# Nanobody design against a Myb-like protein from Zostera marina

A helical leucine, next to a glutamate in the sequence, marked the spot where the starting nanobody laid its CDR3 against the target. That target was a Myb-like domain-containing protein from Zostera marina, possibly just one domain of it. Nothing was measured in a lab: the structures were predicted, and each effect was judged from the computed interface.

Target sequence: MSRFTRSRIIPDWSLHEMLTLILEIDAVYDEHGSNTISSHQKWNIIADHLIALNICRNSFQCRGKWDSLLFEYRVIKDWESRSRYQTASTSRSNGDDSYWCLKADKRKDLKLPIEFNRELFGLIEGFVIKRSSKPKIT

Starting nanobody: QVQLQESGGGLVQPGGSLRLSCAASGSSLSGSANGWYRQVPGKERELVATISRNGSTYFADSARGRFTISRGNAKNTVYLQMNNLKPEDTAVYYCWSHNPRTRTGITWGQGTQVTVSS

Co-folded model of the target and the binder:
Amino acid sequence: MSRFTRSRIIPDWSLHEMLTLILEIDAVYDEHGSNTISSHQKWNIIADHLIALNICRNSFQCRGKWDSLLFEYRVIKDWESRSRYQTASTSRSNGDDSYWCLKADKRKDLKLPIEFNRELFGLIEGFVIKRSSKPKIT
Amino acid sequence: QVQLQESGGGLVQPGGSLRLSCAASGSSLSGSANGWYRQVPGKERELVATISRNGSTYFADSARGRFTISRGNAKNTVYLQMNNLKPEDTAVYYCWSHNPRTRTGITWGQGTQVTVSS
Repeated sequence: MSRFTRSRIIPDWSLHEMLTLILEIDAVYDEHGSNTISSHQKWNIIADHLIALNICRNSFQCRGKWDSLLFEYRVIKDWESRSRYQTASTSRSNGDDSYWCLKADKRKDLKLPIEFNRELFGLIEGFVIKRSSKPKIT
Repeated sequence: QVQLQESGGGLVQPGGSLRLSCAASGSSLSGSANGWYRQVPGKERELVATISRNGSTYFADSARGRFTISRGNAKNTVYLQMNNLKPEDTAVYYCWSHNPRTRTGITWGQGTQVTVSS
């Protein structure tokens, strides 16, 4: 019986690849934000930029990874917001309930992402805050 | 191909201030996104501050209100002003640069040690 190497197992994104992805997304959205090109075109540009850097991920893989990262970011951000409300009026030490202070088994029990890179979180938050704090004139 | 060199680290007392510099050579920082991260040995890197291509800034919660980031295009340098330093700020601080127009990816510096202790 032949050994089943799946015809394709998509390798996990390295930290370097994910940081690069986020910075390229930020650059393309800054250049083409409310502008003339479609979402499909933006993701093709992002993927082309990554391929030029020897990060061989197509536009579907790039968008899928971004959606996954953004979802986990929002789960963590929501936890941080609720934890601050819970502890803001008491003598509890700051950050005791913070996601970054929880061990992996506790994150699992609380249905939080078990691992999430802190540098990556900062870049995603920078992206989100930049676009939510700009006033809309329409 | 941009090269980054950090400077300005050192030993400082709690409550003190330091100004880190990240001098770029080989390419202009114009049109770049830039930032600083730090690493305590045995811990994962933590983003400290970023400055976007258009000058917008972001700070991690641990740095907000105490640190500022700026970019001097004439001197081709990124700065991190750190005030009211705490022992928890002890780490190696690395700057980084990303410019999508150069297609060179992310460049990191070699790091500068900041030590906050009495």

Residues are numbered sequentially along each chain, without an antibody numbering scheme. The leucine was the target's Leu23, covered by the binder's Trp96, His98 and Ile106. The binder's CDR2 and framework met a second stretch of the target, from Arg118 to Lys130. Each variant was built on the best design so far, called the template, and compared with it.

## 1. His98 to Tyr

In CDR3, His98 lay against the target's Leu23 and Glu24 and hydrogen-bonded to Glu24. With tyrosine there, the modelled interaction got much stronger, and this variant became the template.

Tyr98 kept the hydrogen bond and the Leu23 contact while reaching the target's Thr20. Its larger ring probably covered this helix face better, with a hydroxyl to satisfy the carboxylate.

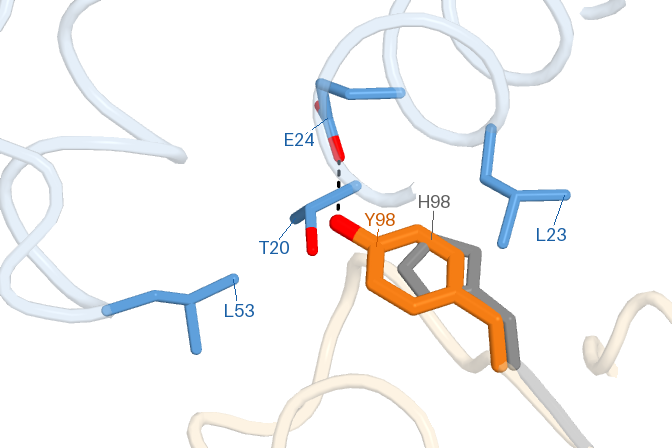
His98 to Tyr beside Thr20, Leu23, Glu24 and Leu53, with the old side chain gray, the new one orange and target residues blue. Only one of the repeated predictions is pictured each time, with dashes for its possible hydrogen bonds; the description keeps to bonds found in a majority of the models.

## 2. Ser56 to Arg

Ser56, in CDR2, rested on the target's Lys130. The mutation to arginine was predicted to weaken binding and was dropped.

Arg56 only grazed the target's Asp30. The binder's Ser52 lost its hydrogen bond to Lys130, while Trp96 and Ile106 lost contact with the target's Leu123 and Thr20, respectively. A long, positive side chain may have been a poor neighbor for the lysine.

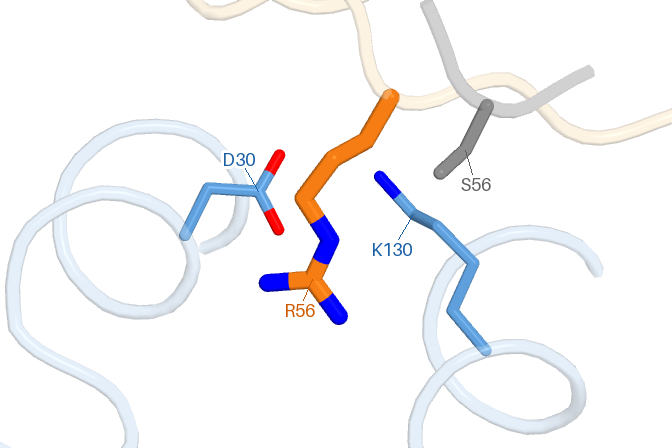
Ser56 to Arg, with the target's Asp30 and Lys130.

## 3. Tyr98 to Trp

Tryptophan replaced the CDR3 tyrosine that covered the target's Thr20 and Leu23 and bonded to Glu24. Predicted affinity was far lower, so Tyr98 stayed.

Trp98 touched the target's Leu23, Glu24 and Ala27, but the Thr20 contact and the hydrogen bond were gone. The whole nanobody shifted, and its framework Glu44 left the target's Arg118. The bulkier ring apparently could not sit where its polar group would meet Glu24.

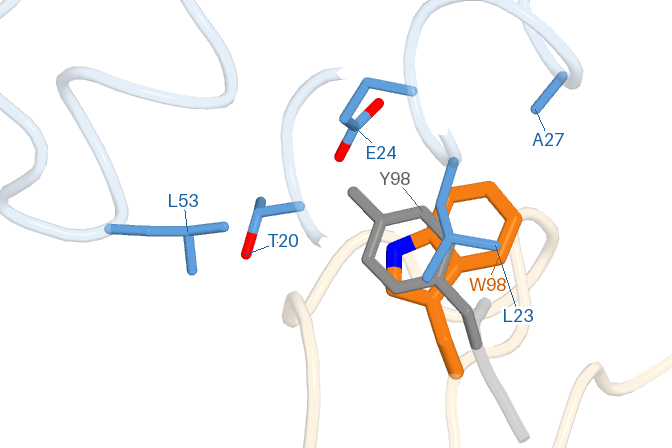
Tyr98 to Trp, with the target's Thr20, Leu23, Glu24, Ala27 and Leu53.

## 4. Asn54 to Asp, Arg101 to Val and Arg103 to Asp

Asn54 in CDR2 brushed the target's Asp30. In CDR3, Arg101 formed a salt bridge with the target's Glu31, and Arg103 skimmed its Ala52 and Leu53. Together, the mutations were predicted to be severely damaging and were discarded.

No reliable binding arrangement emerged. All three made the binder more negative near an acidic helix, so repulsion was plausible, but none could be singled out.

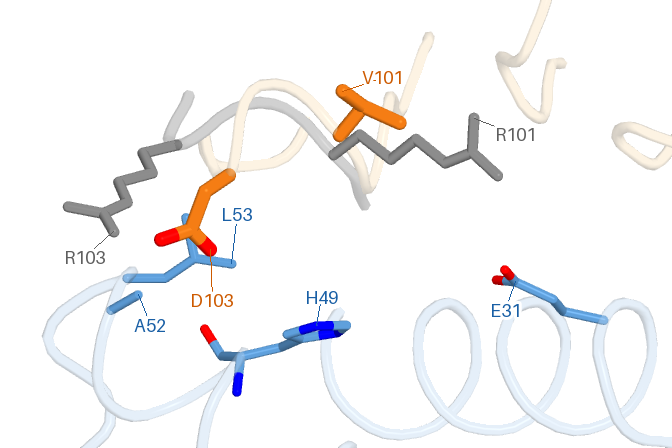
Arg101 to Val and Arg103 to Asp, overlaid on the template's pose near the target's Glu31, His49, Ala52 and Leu53.

## 5. Asn54 to Ile and Thr104 to Asn

Both binder residues were peripheral, Asn54 just reaching the target's Asp30 and Thr104, in CDR3, just reaching its Leu53. The pair was predicted to be tolerated without benefit, and the template was retained.

The new side chains made the same faint contacts. The binder's Ser52 and Ser56 let go of the target's Lys130 at no evident net cost, suggesting that those contacts were dispensable.

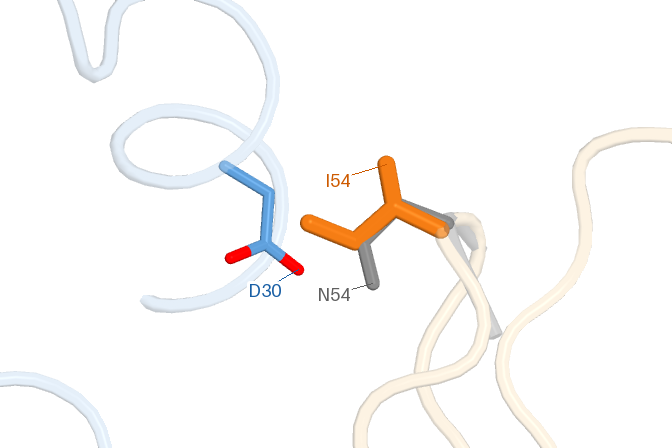
Asn54 to Ile, with the target's Asp30.

## 6. Asn54 to Arg, Tyr98 to Leu and Gly105 to Ala

The binder's Asn54 and Gly105 lightly touched the target's Asp30 and Leu53, respectively, while Tyr98 engaged its Thr20, Leu23 and Glu24. The modelled interaction became far weaker, and none of these mutations was kept.

The nanobody could not be placed with confidence. A leucine side chain cannot hydrogen-bond to Glu24, which may have mattered, although either accompanying mutation could have been responsible.

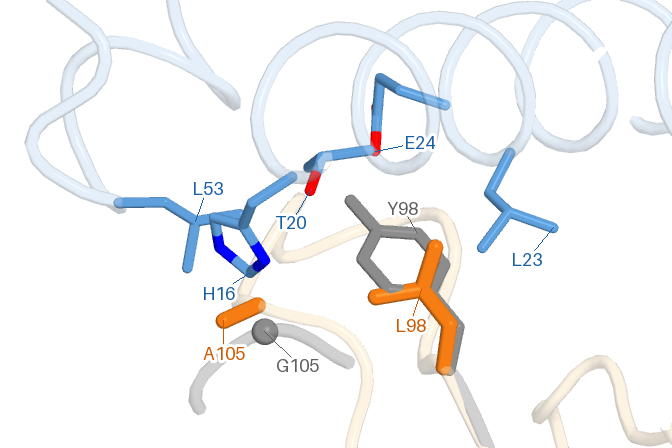
Tyr98 to Leu and Gly105 to Ala, overlaid on the template's pose near the target's His16, Thr20, Leu23, Glu24 and Leu53.

## 7. Tyr58 to Arg

Tyr58 of CDR2 lay across the target's Gly122, Glu125, Gly126 and Ile129, with a hydrogen bond to Glu125. Arginine was predicted to weaken binding sharply, so the template stood.

The variant had no dependable pose, even though arginine could in principle pair with Glu125. Glycines leave a flat patch on a helix, and a ring probably suited it better than a flexible, charged chain.

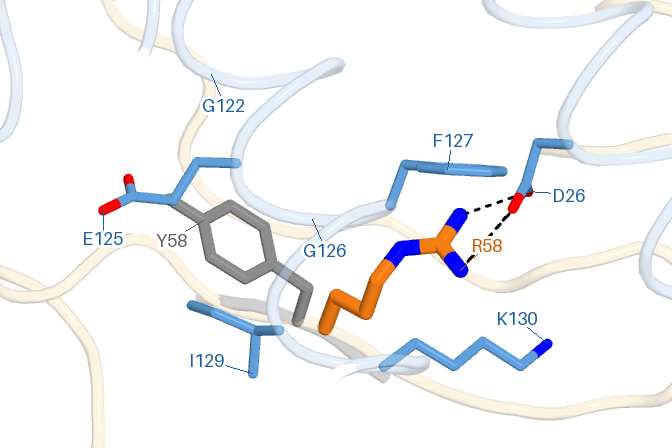
Tyr58 to Arg, with target residues including Gly122, Glu125, Gly126, Ile129 and Lys130.

## 8. Gly105 to Ala

This time the CDR3 glycine, in marginal contact with the target's Leu53, was mutated alone. Predicted affinity fell steeply, and the mutation was set aside.

No trustworthy complex was obtained, which so slight a contact did not explain. This mutation alone could have accounted for variant 6, leaving the effect of Leu98 unknown.

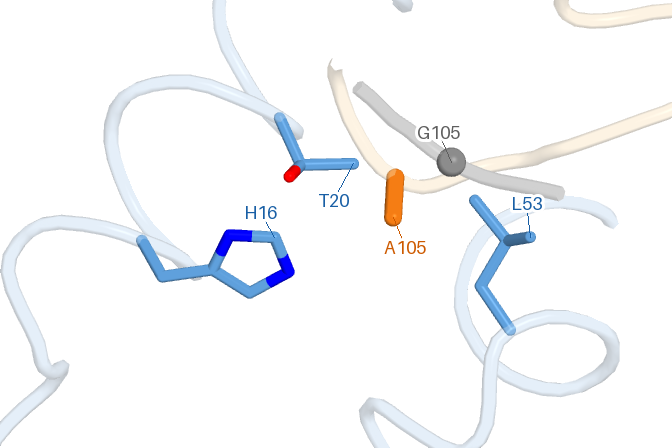
Gly105 to Ala, overlaid on the template's pose near the target's His16, Thr20 and Leu53.

## 9. Arg101 to Val

Arg101 in CDR3 was salt-bridged to the target's Glu31. Valine left the modelled interaction essentially unchanged and was not adopted.

Val101 made no consistent contact with the target. The salt bridge evidently added little, as is common for charge pairs exposed to water. This pointed to the aspartates, or to the combination, as the problem in variant 4.

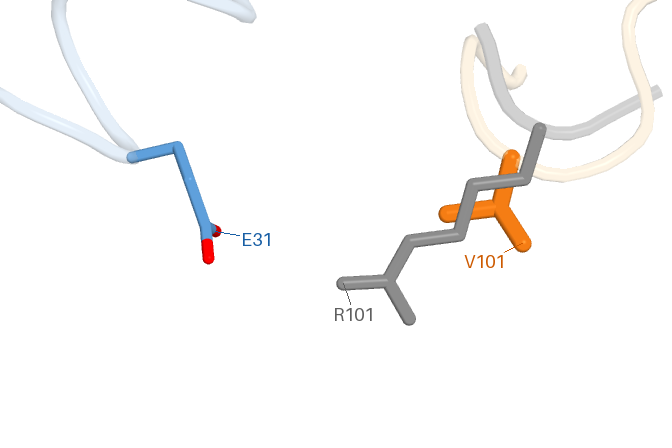
Arg101 to Val, with the target's Glu31.

## 10. Asn54 to Ser, Tyr58 to His and Gly105 to Pro

The binder's Tyr58 spanned the target helix from Gly122 to Ile129, while Asn54 and Gly105 made glancing contact with the target's Asp30 and Leu53. This combination was predicted to be advantageous and became the template.

His58 still bonded to the target's Glu125 and lay on Glu125 and Gly126. Pro105 settled against Leu53, whereas Ser54 had no lasting contact. The binder's Tyr37 gained a hydrogen bond to the backbone of the target's Glu119, and Ser52 and Ser56 again released Lys130.

Proline may have stiffened CDR3 in a useful shape, but the credit could not be divided among the mutations. Its presence did suggest that alanine's problem at 105 was not simply size.

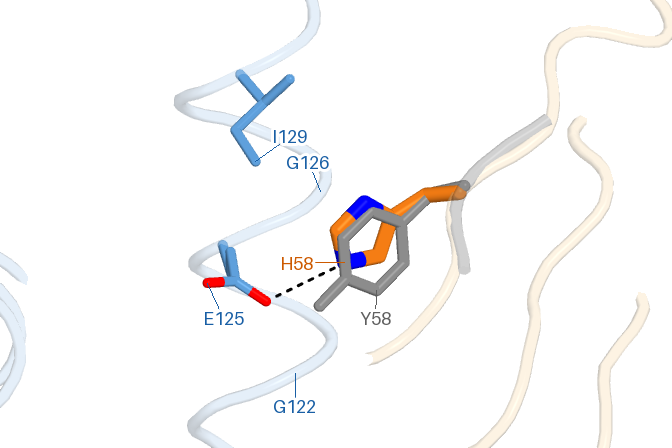
Tyr58 to His, with the target's Gly122, Glu125, Gly126 and Ile129.

## 11. Pro100 to Thr

Pro100 in CDR3 sat against the target's Ala27. With threonine, predicted affinity was about the same, and the template kept its proline.

Thr100 hovered at the edge of contact with the target's Glu24, Ala27 and His49. Its hydroxyl was near possible partners but formed no steady hydrogen bond.

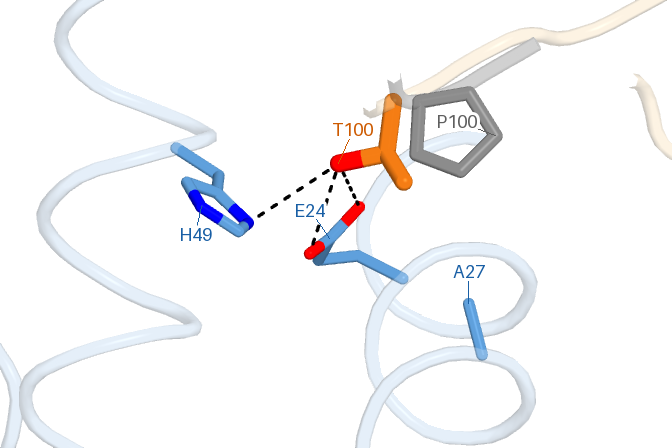
Pro100 to Thr, with the target's Glu24, Ala27 and His49.

## 12. Thr104 to Gly

The binder's Thr104 made only a slight contact with the target's Leu53. Removing its side chain was predicted to be highly damaging, so threonine remained.

The complex could not be modelled with confidence. Since asparagine had been tolerated here in variant 5, the likelier cause was extra flexibility in CDR3 rather than a need for threonine itself.

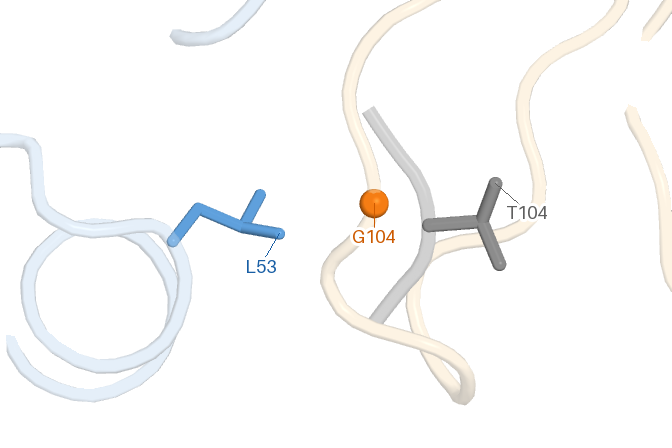
Thr104 to Gly, overlaid on the template's pose near the target's Leu53.

## 13. Ala33 to Gln and Pro100 to Thr

Ala33 in CDR1 had no regular contact with the target, and Pro100 in CDR3 rested on the target's Ala27. The modelled interaction got stronger, and both mutations entered the template.

Gln33 lay against the target's Leu23 and hydrogen-bonded to its backbone and to Asp26. Thr100 now bonded to the target's Glu24 and His49 while touching Ala27. Threonine alone had been neutral, so glutamine probably drove the gain, either directly or by seating Thr100 better. Its amide could reach polar groups that alanine could not.

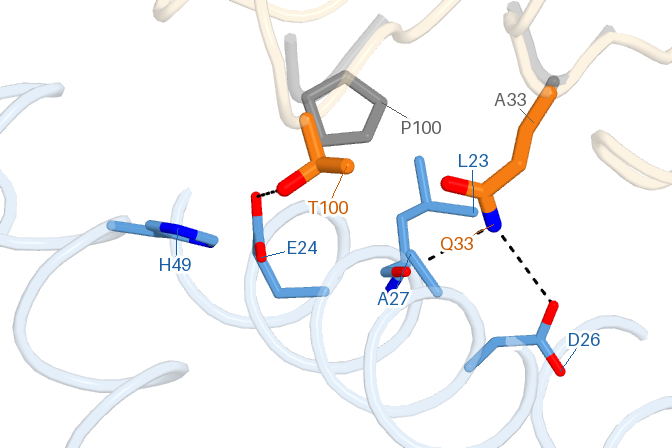
Ala33 to Gln and Pro100 to Thr, with the target's Leu23, Glu24, Asp26, Ala27 and His49.

## 14. His58 to Asp, Thr100 to Lys and Arg103 to Tyr

The binder's His58 lay on the target's Glu125 and Gly126, Thr100 bonded to its Glu24 and His49, and Arg103 leaned on its Ala52. Predicted affinity was much lower, and the template was left unchanged.

No convincing pose was found. Aspartate would have put a negative charge beside Glu125, and lysine may have been too long for threonine's niche, but the individual effects were unresolved.

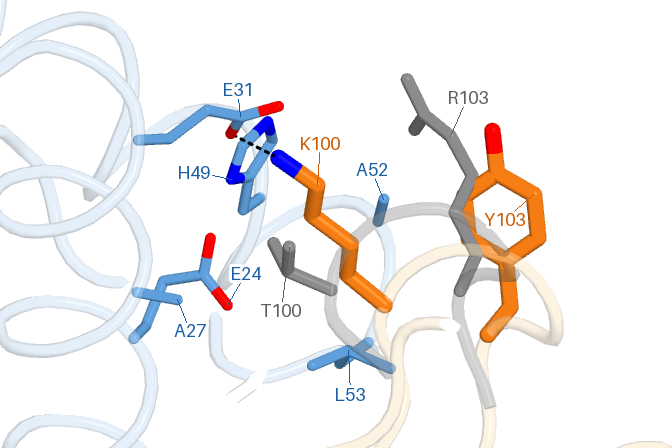
Thr100 to Lys and Arg103 to Tyr, with target residues including Glu24, Ala27, His49 and Ala52.

## 15. Ser52 to Asp and Arg53 to Tyr

In CDR2, Ser52 was loosely in touch with the target's Asp30 and Lys130, and Arg53 formed a salt bridge with its Glu31. The pair was predicted to weaken binding greatly and was not carried forward.

The nanobody's position became uncertain. Adding an acid and removing a base beside the target's Asp26, Asp30 and Glu31 probably worsened the charge match, though neither mutation was tested alone.

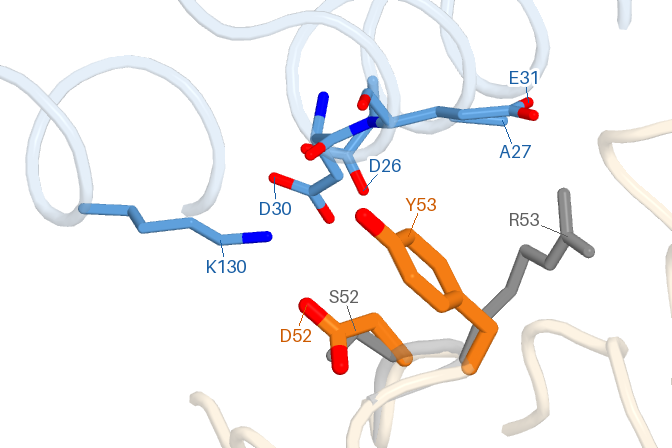
Ser52 to Asp and Arg53 to Tyr, overlaid on the template's pose near the target's Asp26, Asp30, Glu31 and Lys130.

## 16. Arg103 to Tyr and Thr104 to Asn

In CDR3, Arg103 contacted the target's Ala52, and Thr104 grazed its Leu53. The modelled interaction got much weaker, so both were left as they were.

Tyr103 still met Ala52, but Asn104 had no stable contact and the nanobody moved. Its Tyr37 came off the target's Glu119, and its Glu44 lost the hydrogen bond to the backbone of the target's Arg118. Asn104 had been tolerated on an earlier template, making the change at 103 the likelier cause, though this was not isolated.

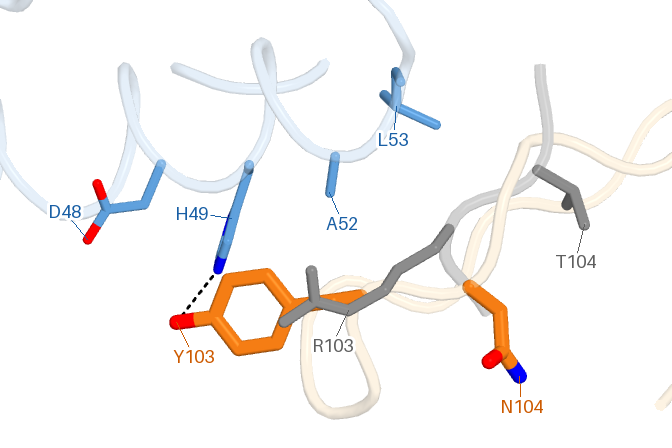
Arg103 to Tyr and Thr104 to Asn, with the target's Asp48, His49, Ala52 and Leu53.

## The resulting design

Variant 13 was the best overall, carrying Gln33, Ser54, His58, Tyr98, Thr100 and Pro105. Its interface was modelled with confidence, and its predicted affinity was far higher than that of the starting nanobody.

Final sequence: QVQLQESGGGLVQPGGSLRLSCAASGSSLSGSQNGWYRQVPGKERELVATISRSGSTHFADSARGRFTISRGNAKNTVYLQMNNLKPEDTAVYYCWSYNTRTRTPITWGQGTQVTVSS

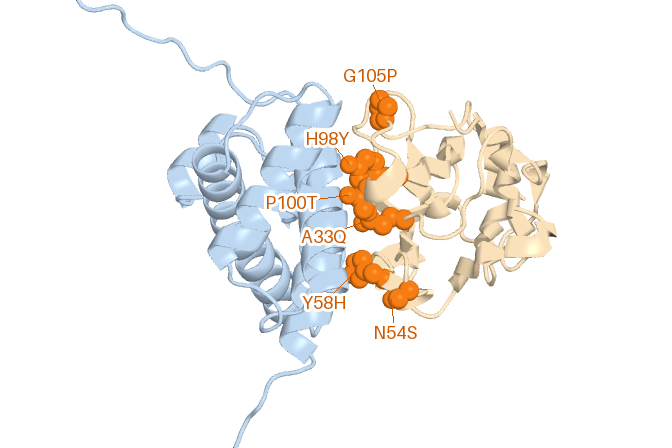
The final complex, with the target pale blue, the binder pale orange and side chains that differ from the start as orange spheres.

## What the target wants from a binder

The predictions favored covering the target's Leu23 while hydrogen-bonding to the acids around it. The binder's Trp96 and Ile106 supplied hydrophobic cover, and Tyr98, the clearest single gain, combined a ring with a bond to Glu24. Gln33 reached the target's Asp26, and the small, polar Thr100 reached its Glu24 and His49.

Over the target's Glu125 and Gly126, the models favored a polar ring, tyrosine or histidine, at binder position 58. The framework, never mutated, completed the interface: Tyr37 and Arg45 met the target's Glu119, Glu44 and Glu46 its Arg118, Leu47 its Gly122 and Leu123, and Asp61 its Arg84.

The predictions disfavored tryptophan at binder position 98, arginine at 56 or 58, glycine at 104 and alanine at 105, where proline was accepted. On evidence from combined mutations only, they also favored keeping Arg53 and Arg103 and avoiding new acids near the target's acidic patches. The binder's Arg101 salt bridge and its contacts with the target's Lys130 appeared expendable.